User: The target is DhaM, the phosphoryl donor subunit of dihydroxyacetone kinase from Alicyclobacillus.

Target sequence: MDGAGIVIVSHSGKLSTGLAELLHQVAPNVQVAVASASSETLGTSAESIRSAIFEMPQSHHVIVLFDLGSSLLNAEVALELLDSATQARVHLVDAPLVEGAVAAAVALQSGLSWEEAVRQAQSARMTPKIAT

Starting nanobody, numbered sequentially along the chain: QVQLVESGGGLVQAGGSLRLSCTASGRTSDIDVVAWFRQAPGKERDRVSAILTKEPDTWYHDSVKGRFTISRDNAKNTVYLQMNSLKPEDTAVYYCAAKDLSSRRISEGRRYWGQGTQVTVSS

Reply: All structures and outcomes here come from computation, not from experiment.

User: What does methionine in place of the nanobody's Val34, in CDR1, do?

Reply: It is disfavored by the calculation. Val34 has no stable target contact and the variant cannot be placed reliably, so contacts do not explain the result. The starting design remains the parent.

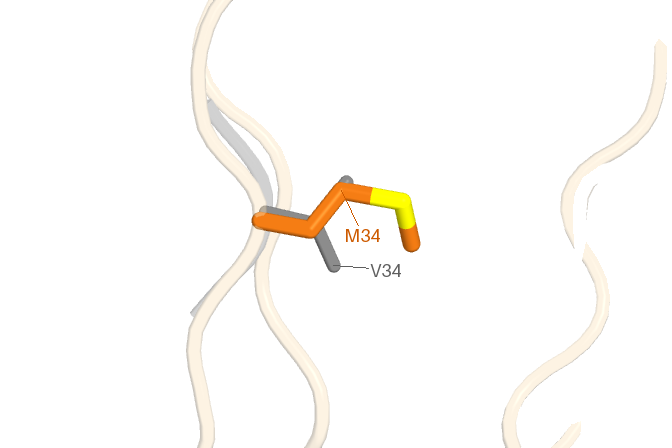
Methionine in place of Val34, with the old side chain gray and the new one orange; target residues, blue in close-ups, are too distant to appear. Throughout, dashed lines are the polar contacts of just the one model drawn; some don't hold up in repeat predictions, and the text doesn't count them.

User: And threonine in place of Arg104, in CDR3?

Reply: The calculation strongly disfavors it. Arg104 only grazes the target's Gly69, which hardly explains so large an effect, and the variant's position is uncertain.

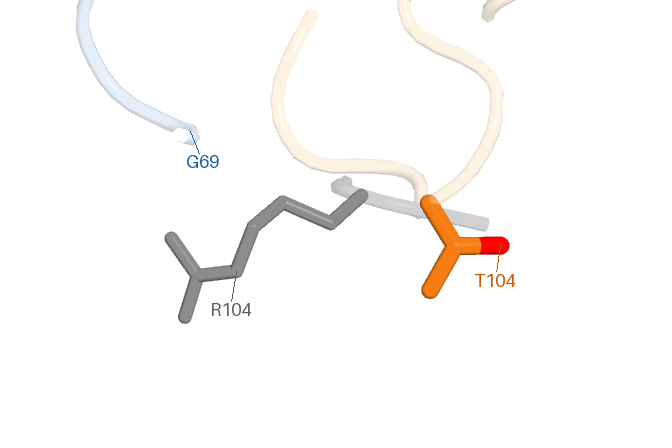
Threonine in place of Arg104, overlaid on the parent's pose, with target Gly69.

User: What about tyrosine in place of Trp59, in CDR2?

Reply: This variant is favored and becomes the parent. Both rings rest against target Leu81, Leu82 and Asp83, but tryptophan hydrogen-bonds to the backbone of Leu81 and tyrosine to that of Asp83. The nanobody's Arg47 also gains a hydrogen bond to the backbone of target Glu80. A smaller ring tipped with a hydroxyl may fit this helix end better.

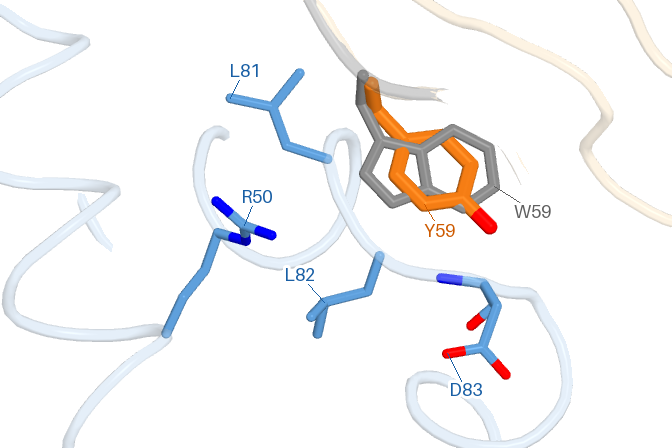
Tyrosine in place of Trp59, with target Arg50, Leu81, Leu82 and Asp83.

User: How does proline in place of Leu101, in CDR3, fare?

Reply: It is heavily disfavored. Leucine lies against Leu73, Glu76 and Val77 on a target helix, while the variant has no dependable pose. Proline probably gives up that packing and may distort the loop.

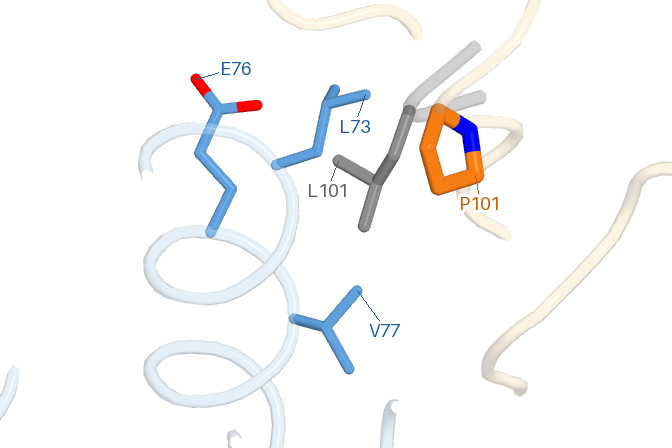
Proline in place of Leu101, with target Leu73, Glu76 and Val77.

User: What of lysine in place of Glu55 in CDR2, with glutamine in place of Arg104?

Reply: The calculation disfavors the pair. Glu55 sits against target Thr41 and Leu42 and hydrogen-bonds to the backbone of Leu42 and Gly43. Lysine merely brushes this stretch, plausibly because it cannot accept bonds from backbone amides. Gln104 also loses the faint contact with target Gly69, so either mutation could contribute.

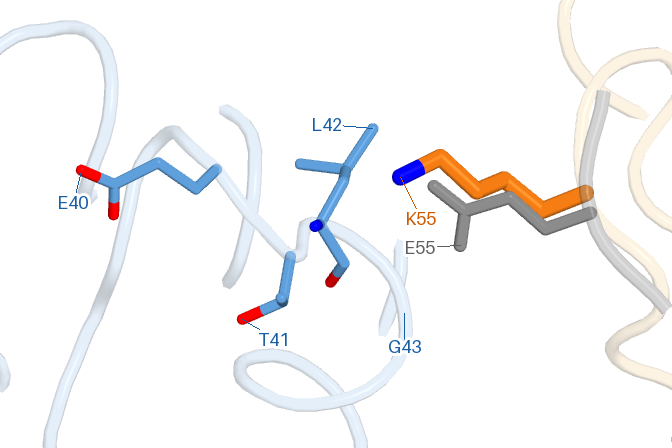
Lysine in place of Glu55, with target Glu40, Thr41, Leu42 and Gly43.

User: Suppose the nanobody has methionine in place of Val34, serine in place of Lys54 in CDR2, and glycine in place of Ile106 in CDR3?

Reply: The combination is favored, and all three mutations pass into the parent. None of the replaced residues holds a steady target contact, and of the new ones only Ser54 grazes target Leu42.

Elsewhere in CDR3, Ser102 gains a hydrogen bond to target Glu76, and Ser103 settles against target Leu72 and Leu73. Meanwhile Lys99 loses its salt bridge to target Glu80, and Leu101 leaves target Val77. Glycine's flexibility may let the loop rearrange, but its effect is not isolated.

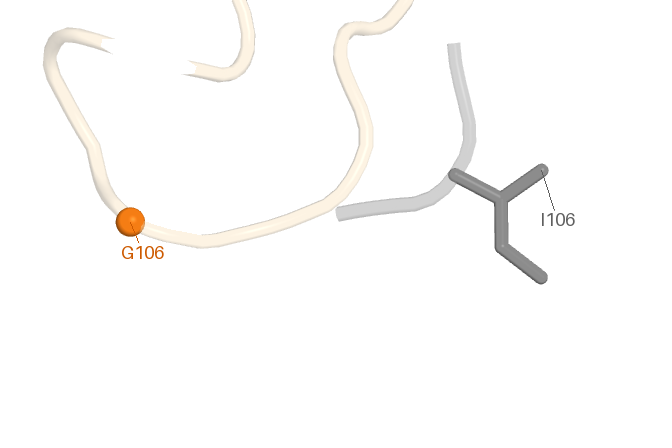
Glycine in place of Ile106, with the earlier nanobody overlaid on the new pose and no target residue near enough to draw.

User: What about tryptophan in place of Tyr59, plus leucine in place of Lys99 and glycine in place of Ser103 in CDR3?

Reply: This set is strongly disfavored. No reliable pose emerges, so only the parent offers clues. Leucine removes a positive charge beside target Glu80, glycine removes a side chain that bonds to target Glu76, and tryptophan undoes a favored mutation. Any of these could matter.

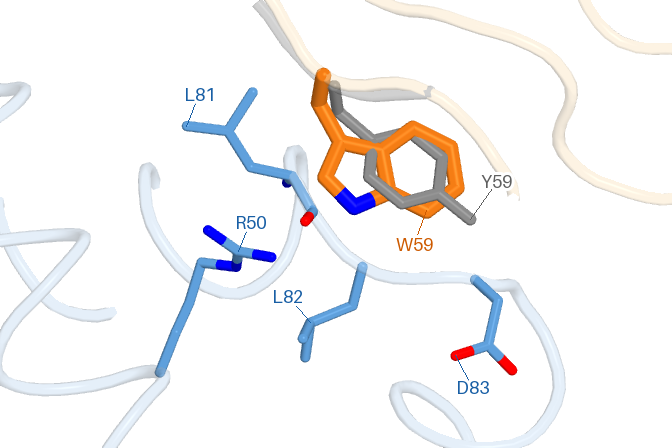
Tryptophan in place of Tyr59, overlaid on the parent's pose, with target Arg50, Leu81, Leu82 and Asp83.

User: And valine in place of Met34, lysine in place of Ser54 and tryptophan in place of Tyr59?

Reply: The calculation disfavors these reversions. Tryptophan bonds to the backbone of target Leu81 instead of Asp83, and Lys54 loses serine's light touch on target Leu42. The nanobody's Lys99 and Leu101 recover their earlier contacts, while Ser102 and Ser103 lose those they had gained. Gly106 is still present, so it seems insufficient alone to rearrange CDR3.

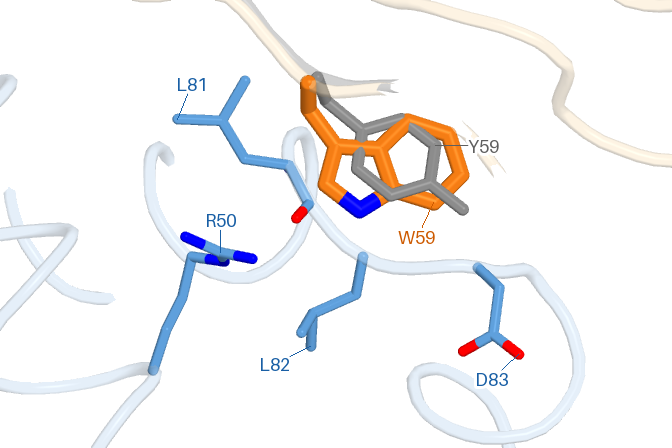
Tryptophan in place of Tyr59, with target Arg50, Leu81, Leu82 and Asp83.

User: How about methionine in place of Leu101 and lysine in place of Arg104?

Reply: Together they are disfavored. Methionine reaches further, adding target Val77 and Glu80, and the nanobody's Lys99 regains its salt bridge. However, Lys104 loses the packing that arginine now makes against target Leu73, and the nanobody's Ser102 and Ser103 lose hydrogen bonds to target Glu76. Those losses may outweigh the gains.

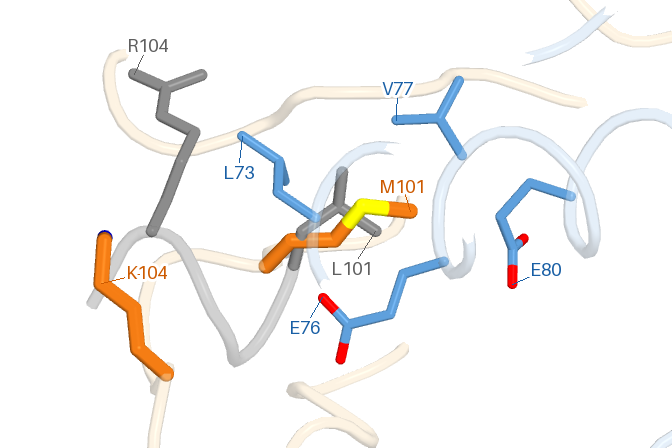
Methionine in place of Leu101 and lysine in place of Arg104, with target Leu73, Glu76, Val77 and Glu80.

User: What happens with tryptophan in place of Leu52, in CDR2, and tyrosine in place of Ser103?

Reply: The calculation disfavors this by a wide margin. In the parent, Leu52 meets target Val77, and Ser103 fits against target Leu72, Leu73 and Glu76. The variant cannot be positioned with confidence, perhaps because a bulky ring crowds one or both sites.

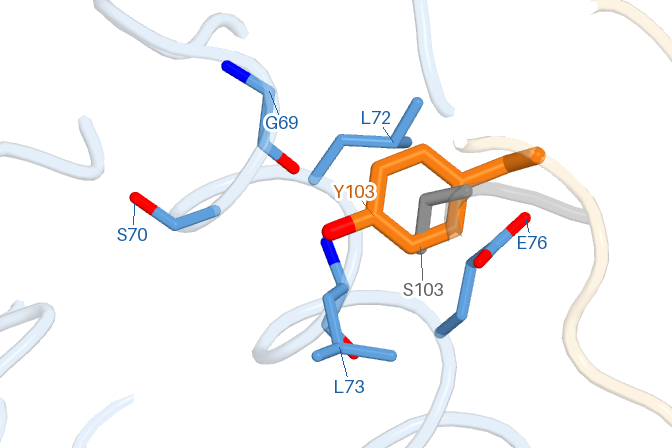
Tyrosine in place of Ser103, overlaid on the parent's pose, with target Gly69, Ser70, Leu72, Leu73 and Glu76.

User: And threonine in place of Asp57 in CDR2, with asparagine in place of Glu108 in CDR3?

Reply: This pair is favored, giving a new parent. Threonine lies against target Gly43 as aspartate does, and neither residue at 108 keeps a target contact. The nanobody's Glu55 and Tyr59 lose packing against target Thr41 and Asp83 respectively, and its Asp46 nears the like-charged Asp83, so contacts do not explain the gain. Shedding negative charge may suit this acidic target surface.

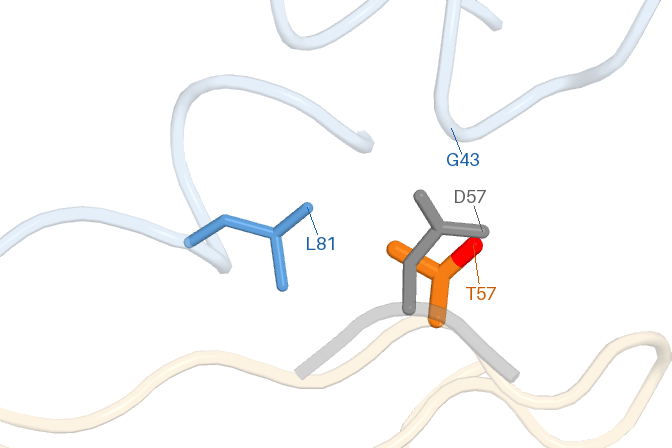
Threonine in place of Asp57, with target Gly43 and Leu81.

User: What about tryptophan in place of Tyr59, serine in place of Lys99 and tyrosine in place of Ser102?

Reply: The variant is strongly disfavored. Tyr102 loses serine's hydrogen bonds to target Glu76. Ser99 hydrogen-bonds to target Glu80 but lacks lysine's complementary charge, and Trp59 again bonds to the backbone of target Leu81 instead of Asp83. The lost Glu76 bonds are a plausible cause, though the effects cannot be separated.

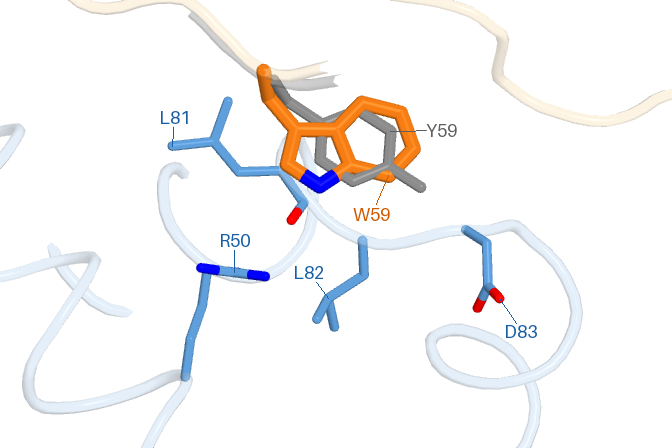
Tryptophan in place of Tyr59, with target Arg50, Leu81, Leu82 and Asp83.

User: What does leucine in place of Arg111, in CDR3, do?

Reply: The calculation heavily disfavors it. Arginine forms a salt bridge with target Glu80, whereas leucine makes no lasting contact. The nanobody's Lys99 regains its own bridge to Glu80, but this apparently cannot compensate.

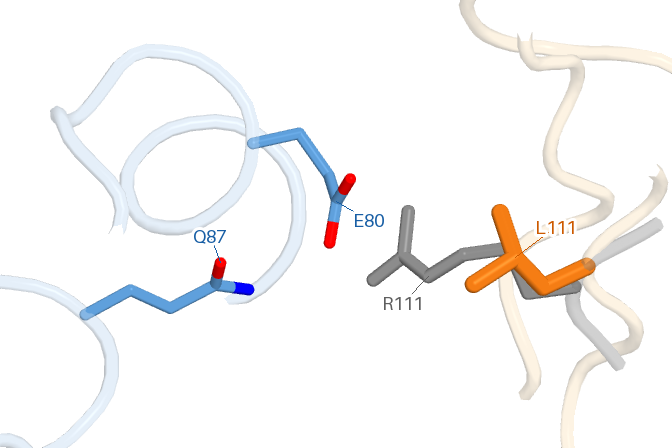
Leucine in place of Arg111, with target Glu80 and Gln87.

User: How about arginine in place of Val33 in CDR1, with tyrosine in place of Ala50 in CDR2?

Reply: These are strongly disfavored. Val33 rests against target Glu80, and Ala50 just reaches target Glu80 and Leu81. The variant has no trustworthy pose, which suggests too little room for these larger side chains, despite arginine's suitable charge.

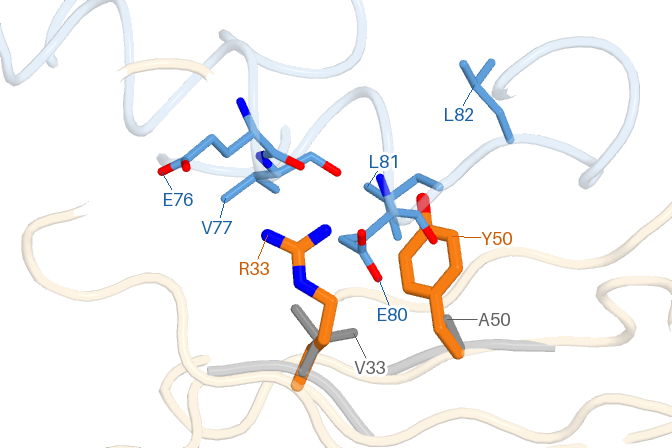
Arginine in place of Val33 and tyrosine in place of Ala50, overlaid on the parent's pose, with target Glu76, Val77, Glu80, Leu81 and Leu82.

User: And asparagine in place of Tyr59, phenylalanine in place of Leu101 and asparagine in place of Ser102?

Reply: The calculation sharply disfavors the trio. The nanobody adopts a different pose, with Asn59 against target Leu42 and Leu73, away from tyrosine's site at Leu81 to Asp83. Phe101 keeps target Glu76 but trades Leu73 for Leu72, and Asn102 loses the bonds to Glu76. Changing several anchors at once may unseat the interface.

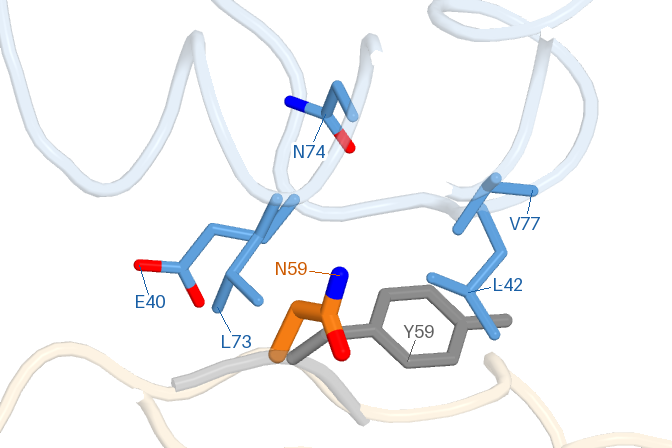
Asparagine in place of Tyr59, with the parent overlaid on the new pose, beside target Glu40, Leu42, Leu73, Asn74 and Val77.

User: Which design is best overall, and what does this target want?

Reply: The best carries Met34, Ser54, Thr57, Tyr59, Gly106 and Asn108. It is strongly favored over the start, and its interface is predicted with confidence.

Final sequence: QVQLVESGGGLVQAGGSLRLSCTASGRTSDIDVMAWFRQAPGKERDRVSAILTSEPTTYYHDSVKGRFTISRDNAKNTVYLQMNSLKPEDTAVYYCAAKDLSSRRGSNGRRYWGQGTQVTVSS

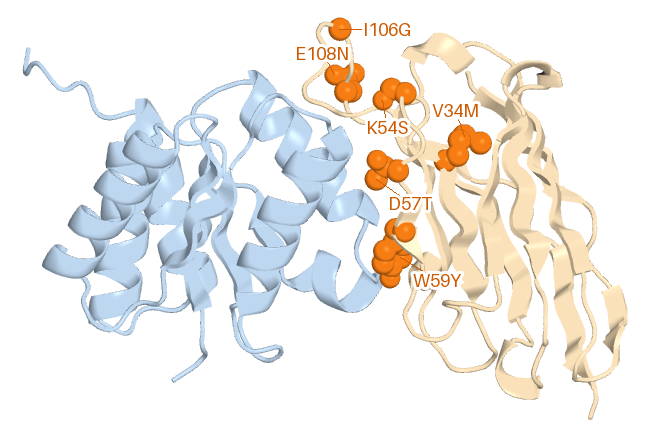
The final complex, with the target pale blue, the nanobody pale orange and side chains that differ from the start as orange spheres.

The predictions favor positive charge around target Glu80, supplied by salt bridges from the nanobody's Arg111 and Arg47, with Lys99 alongside. Framework residues Arg47 and Asp46, never varied here, also hydrogen-bond to target Gln87 and Ser84 respectively.

Along target Leu72, Leu73 and Glu76, the predictions prefer leucine at nanobody position 101 and small, hydrogen-bonding serines at 102 and 103. In CDR2 they favor tyrosine over tryptophan at 59, a hydrogen-bond acceptor at 55 for the backbone of target Leu42 and Gly43, and leucine at 52 against target Val77.

They argue against proline at 101, threonine at 104 and leucine at 111. On the weaker evidence of combined mutations, they also discourage lysine at 55 and bulky side chains at 33, 50, 52, 102 and 103.